# Ranking nanobody variants against a Burkholderiales translational machinery protein

The starting design was a 119-residue nanobody (VHH), modelled against a strand and a nearby helix of a translational machinery protein from Burkholderiales. The target sequence may represent just one domain.

Target: MLSNHVVAWIDHAQAHVIHFNPEAAETEVIKTHSSHPHNKSNANTAESTHYFNAVASALDGAREILLVGPGLEKQAFMKHLEQHHHGVAKCVMGVETVDHPTDGQLLKYARKYFLKVDQML

Starting nanobody: QWQLVESGGGLVQAGGSLRLSCTASGFSFEPKLVGWYRQTAGNEREWVAFINAGDYEKYADSVKGRFTISRDNAKNTVYLQMNSLKPEDTAVYYCAAPDTIRGPPGGYWGQGTPVTVSS

Numbering runs sequentially along each chain, without an antibody scheme. Binder P31, L33 and A53 made backbone hydrogen bonds along target V92 to V95, where a loop runs into the strand. Binder K32 formed a salt bridge with target E96, while binder N52 and Y56 met the target around K90. On the helix, binder Y37 and P98 rested against target M120, and binder I101 against target Y109.

All structures and binding outcomes here were computed, not measured. In each round, a script made substitutions in the best design so far, and the variant was ranked against it.

## Round 1: P31→N

The P31→N variant was predicted to bind far more tightly than the starting design. Both residues at this CDR1 position touched target V95 and hydrogen bonded to it through the backbone. Elsewhere, binder P98 gained contact with target Y113, and binder I101 moved from target Y109 to M120.

Removing proline's rigid ring may have let the binder settle better, though the local contacts did not explain so large a gain. N31 was carried forward.

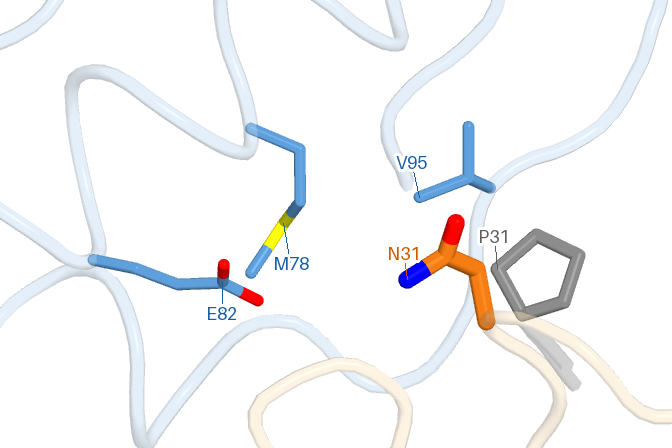
P31→N near target M78, E82 and V95, with the old side chain gray, the new one orange and target residues blue. Here and below, any dashes link polar atoms that lie close in one sampled model; some don't hold up in repeat predictions, and the text doesn't count them.

## Round 2: K32→N + P98→A

By the model's reckoning, K32→N + P98→A made a far weaker binder than the best design so far. The variant could not be placed reliably. Asparagine lacks the charge that paired binder K32 with target E96, and alanine offers less surface than proline to target Y113 and M120. Either loss could have mattered, and neither substitution was kept.

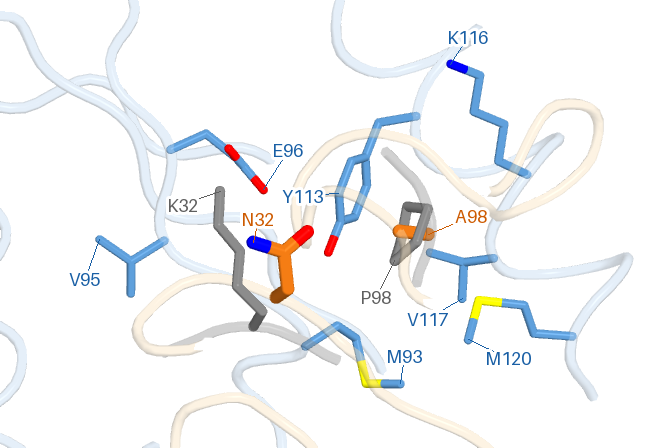
K32→N + P98→A laid onto the earlier pose, near target E96, Y113 and M120.

## Round 3: A53→Y

As I read the prediction, A53→Y was a large loss for binding. Binder A53 in CDR2 had nestled against target V92 and G94, with backbone hydrogen bonds to V92 and M93. Tyrosine left the binding geometry uncertain, probably because backbones this close leave little room for a ring. Alanine stayed.

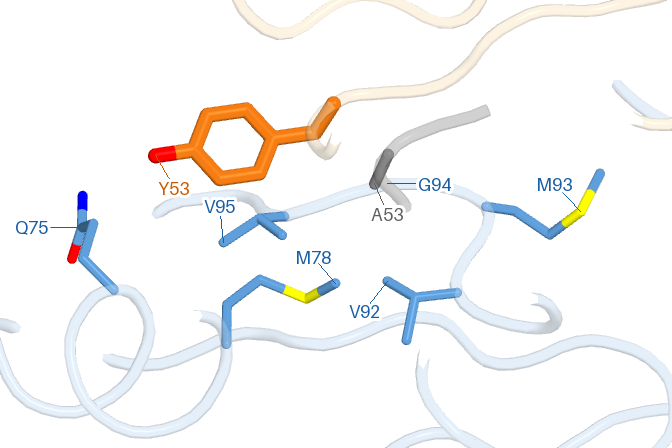
A53→Y beside target V92, M93 and G94.

## Round 4: Y56→K + P98→L

The Y56→K + P98→L variant was expected to bind about as tightly as the best design so far. Binder L98 in CDR3 retained target Y113 and M120 and added K116 and V117. Binder K56, however, only grazed the like-charged target K90, where tyrosine had rested.

The salt bridge from binder K32 and the backbone bond from binder L33 also disappeared, while binder T100 gained hydrogen bonds to target E96. Gains and losses may have cancelled. The pair was not kept.

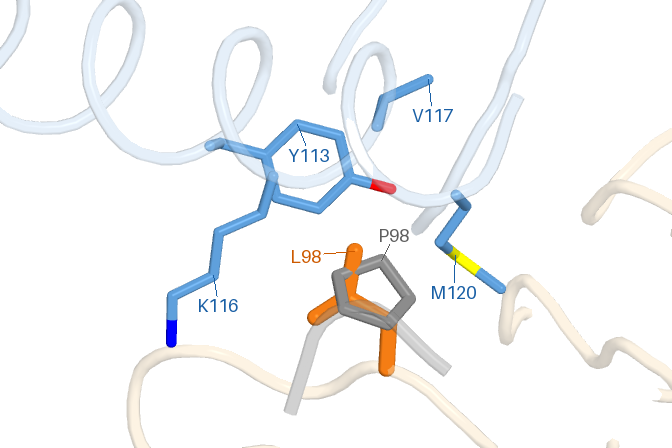
P98→L among target Y113, K116, V117 and M120.

## Round 5: G107→I

The model rated G107→I about as good a binder as the best design so far. Glycine at this CDR3 position had no lasting target contact, whereas isoleucine reached target K116 and M120. Binder T100 gained contacts with target E96 and Y113, but binder I101 left M120. The added surface brought no clear net benefit, so glycine remained.

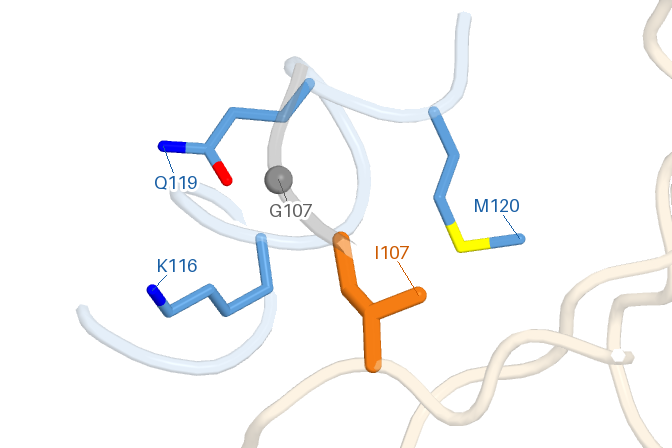
G107→I near target K116, Q119 and M120, with the old binder laid onto the new pose.

## Round 6: G54→K + Y56→H

I read G54→K + Y56→H as a heavy loss for predicted binding. Binder G54 had shared a backbone hydrogen bond with target V92, and binder Y56 had leaned on target K90. No dependable complex emerged for the variant. Lysine may have strained the CDR2 turn, or histidine may have covered K90 less well. Both were dropped.

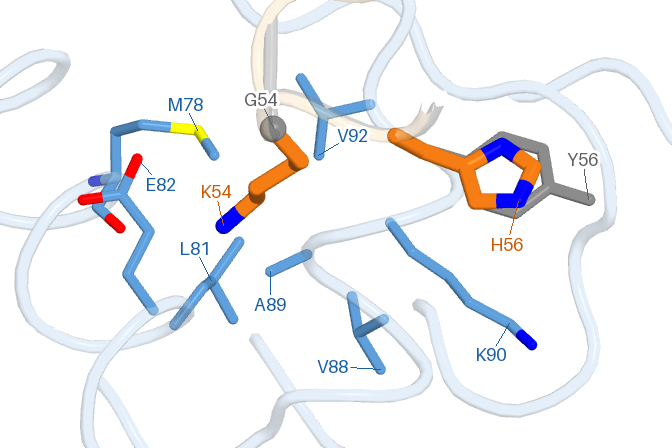
G54→K + Y56→H laid onto the earlier pose, near target E82, K90 and V92.

## Round 7: P98→Y

The P98→Y variant was computed to bind far less tightly than the best design so far. Proline had sat against target Y113 and M120, but the variant's placement was unresolved. Since leucine had been accommodated here, I suspect tyrosine's long, rigid ring or its polar hydroxyl suited this helix face poorly. It was not kept.

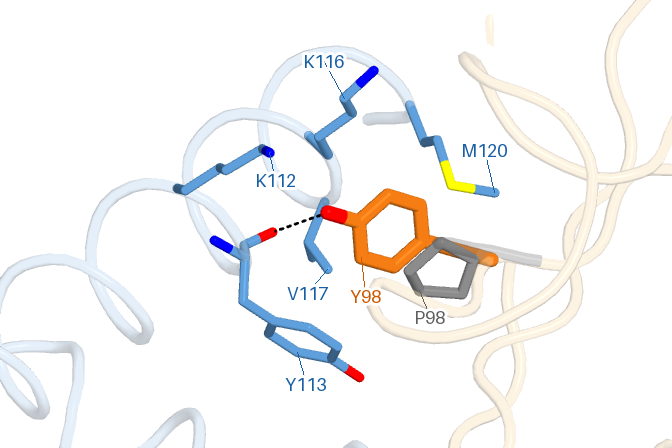
P98→Y facing target Y113, K116, V117 and M120.

## Round 8: L33→I + A53→I

According to the model, L33→I + A53→I gave a much weaker binder than the best design so far. Binder L33 had touched target M93, V117 and M120, and binder A53 had lain against target V92 and G94. Isoleucine branches next to the backbone and could have crowded either site, though there was no trustworthy structure to check. The pair was discarded.

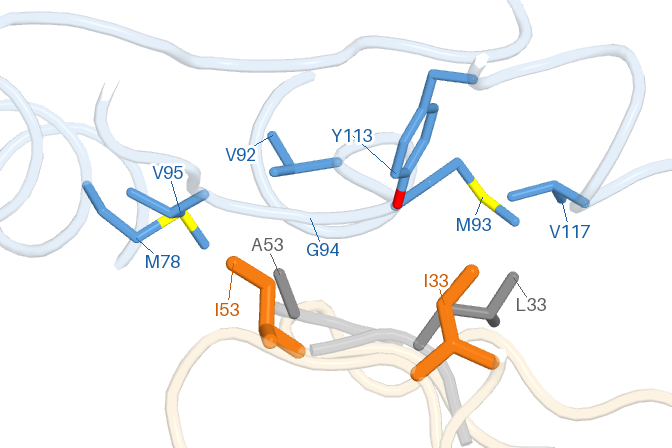
L33→I + A53→I near target V92, M93, G94 and V117.

## Round 9: R102→K

The way I see it, R102→K was a non-event for predicted binding. Neither side chain at this CDR3 position made sustained contact with the target, and the positive charge was preserved, so the interface presumably felt little difference. Arginine stayed.

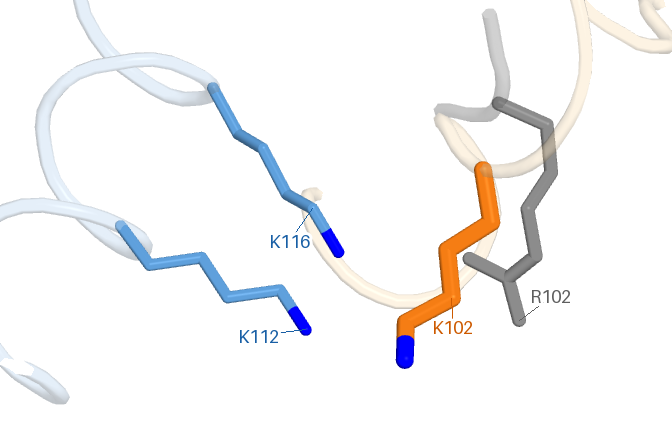
R102→K shown with target K112 and K116.

## Round 10: N31→P + A53→R

The N31→P + A53→R variant was predicted to bind much less tightly than the best design so far. It had no convincing bound arrangement. Proline restored the less favored residue beside target V95, while arginine put a long, charged chain where alanine had fitted against target V92 and G94. Both plausibly hurt, and neither was retained.

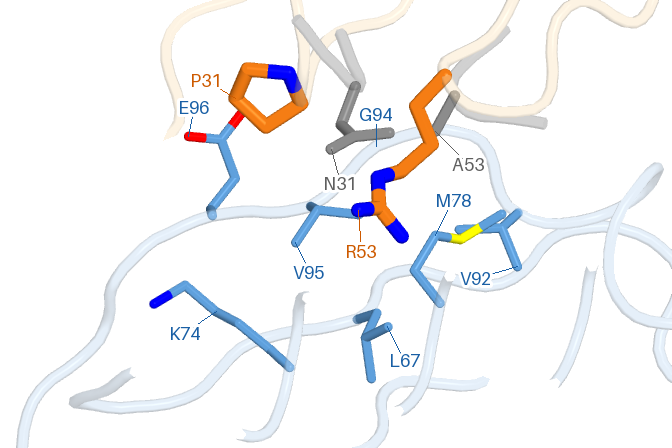
N31→P + A53→R laid onto the earlier pose, near target M78, V92, G94 and V95.

## Round 11: L33→Y

By the model's estimate, L33→Y produced a far weaker binder than the best design so far. Leucine had bridged target M93 and the helix residues V117 and M120. The variant could not be positioned with any certainty, and my inference is that tyrosine was too large or too polar for this greasy patch. Leucine stayed.

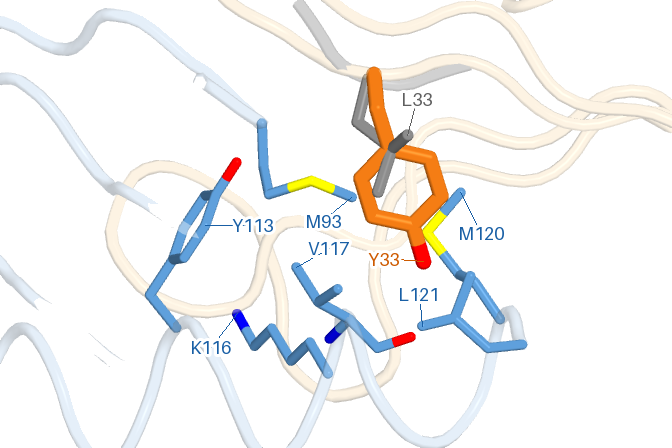
L33→Y laid onto the earlier pose, among target M93, V117 and M120.

## Round 12: P98→L + P104→E

I count P98→L + P104→E as a gain for predicted binding. Binder L98 again spread across target Y113, K116, V117 and M120. Binder E104 formed a salt bridge with target K112, where proline had made no regular contact. Binder K32 gained a hydrogen bond to the target V95 backbone, although binder L33 lost its backbone bond to target M93 and its contact with M120.

Hydrophobic coverage beside a charge pair plausibly suited this helix, but neither substitution was tested alone. Both were carried forward alongside N31.

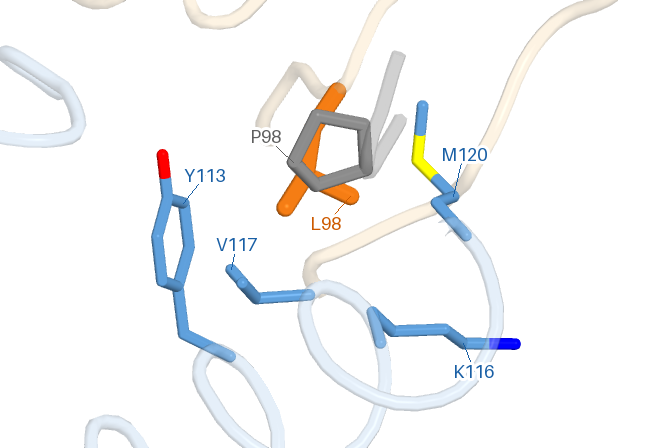
P98→L against target Y113, K116, V117 and M120.

## Round 13: G54→Y

The G54→Y variant was expected to bind far less tightly than the best design so far. Tyrosine reached target M78, E82 and V92, but glycine's backbone hydrogen bond to V92 was gone. Making room for a side chain probably displaced the binder's turn, at a cost the new contacts could not repay. Glycine was retained.

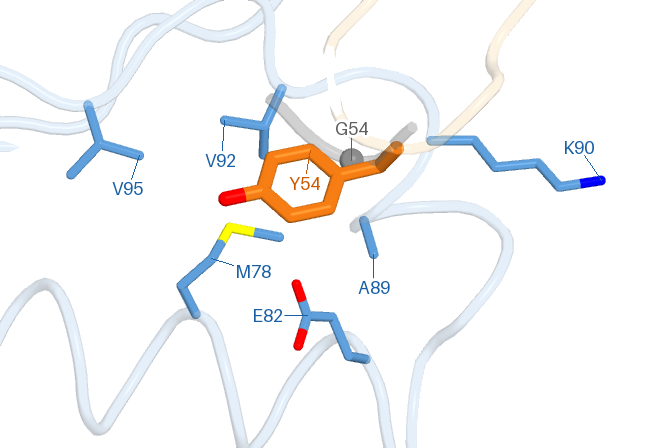
G54→Y near target M78, E82 and V92.

## Round 14: G54→I + Y56→T

The model judged G54→I + Y56→T a much weaker binder than the best design so far. Binder I54 touched target M78, E82, A89 and K90 but lacked the backbone bond to V92. The shorter T56 scarcely reached target K90, and binder N52 no longer rested against V92.

This fitted a preference for glycine at position 54, though threonine may have shared the blame. Neither was kept.

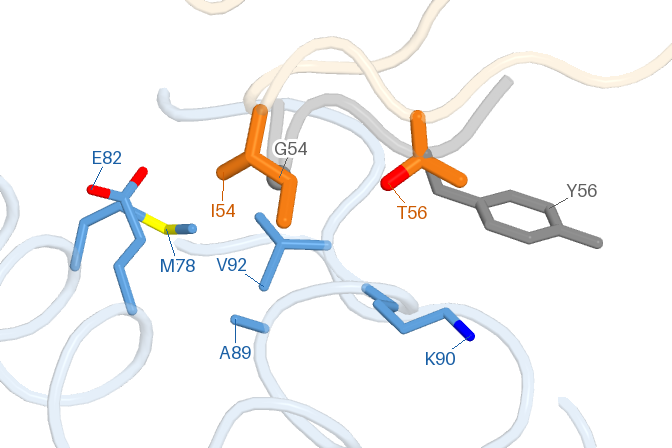
G54→I + Y56→T near target M78, E82, K90 and V92.

## Round 15: G107→I

As I read the model, G107→I was a gain for binding this time. Where glycine had stayed largely clear of the target, isoleucine lay against target K116, Q119 and M120. Binder L33 regained target M120, while binder W47 lost contact with target L121.

The same substitution had been neutral in round 5, before L98 and E104 were present. That pair may have seated CDR3 so that isoleucine could extend the hydrophobic cluster around target M120. I107 was carried forward.

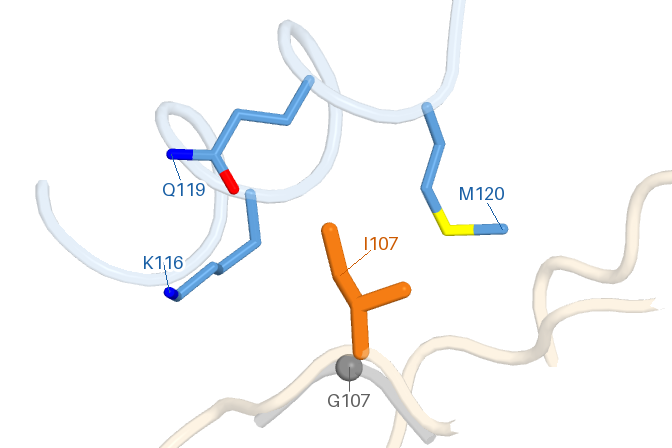
G107→I beside target K116, Q119 and M120.

## Round 16: K32→H + N52→I

The K32→H + N52→I variant was computed to bind less tightly than the best design so far. Histidine, usually neutral, replaced the salt bridge to target E96 with a hydrogen bond and lost lysine's bond to the V95 backbone. Isoleucine still touched target M93 but could not reproduce asparagine's hydrogen bonds to the K90 and V92 backbone.

Binder L33 and Y56 also came away from target M93 and K90, respectively. Either substitution could have driven the decline, and both were dropped.

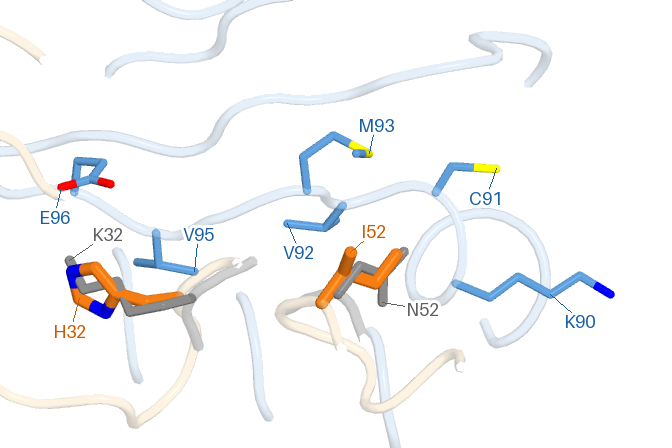
K32→H + N52→I along target K90, V92, M93, V95 and E96.

## Round 17: P105→F

By the model's reckoning, P105→F made a weaker binder than the best design so far. Proline in CDR3 had fitted against target Y109, K112, Y113 and K116. Phenylalanine lost K116, and binder T100 lost its hydrogen bonds to target E96 and Y109. Proline's compact ring probably helped hold the loop in shape, and it stayed.

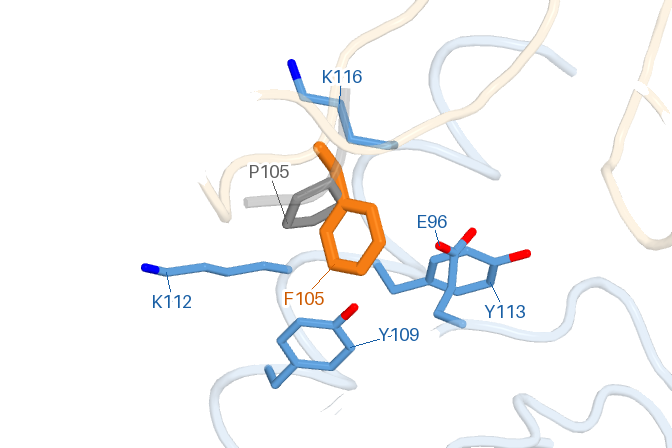
P105→F near target E96, Y109, K112, Y113 and K116.

## The best design and what this target wants

The top-ranked variant carried P31→N + P98→L + P104→E + G107→I. It was predicted to bind far more tightly than the start, with a confidently modelled interface.

Final nanobody: QWQLVESGGGLVQAGGSLRLSCTASGFSFENKLVGWYRQTAGNEREWVAFINAGDYEKYADSVKGRFTISRDNAKNTVYLQMNSLKPEDTAVYYCAALDTIRGEPGIYWGQGTPVTVSS

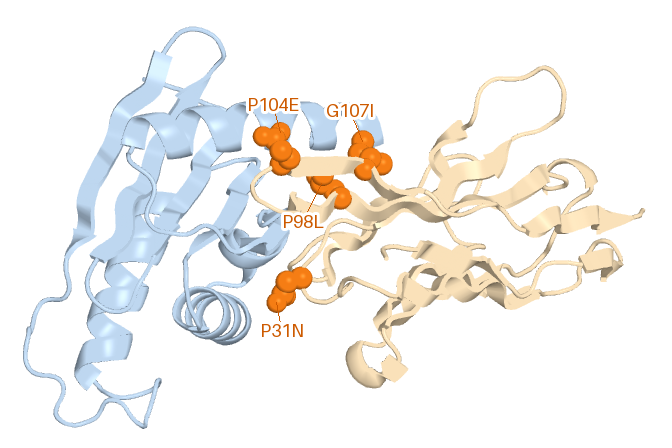
The whole final complex, with the target pale blue, the binder pale orange and side chains that differ from the start as orange spheres.

Along target K90 to E96, the predictions favored a close backbone approach supported by polar side chains. That meant small binder residues, A53 and G54, against target V92, and asparagine over proline at binder position 31. The best design also kept N52 bonded to the target backbone and a positive K32 opposite target E96, although those positions were only changed in pairs.

On the target helix, the predictions favored medium-sized aliphatic side chains, with binder L33, L98 and I107 gathered around target M120 alongside framework Y37. Binder P105 supplied a compact fit near target Y113, and the acidic E104 complemented target K112. The benefit of I107 appeared only with L98 and E104 in place.

The predictions argued against bulky residues at binder positions 53 and 54, tyrosine at 33 or 98, and phenylalanine at 105. They favored adding side-chain contact along the helix while leaving CDR2 room to hydrogen bond with the target backbone.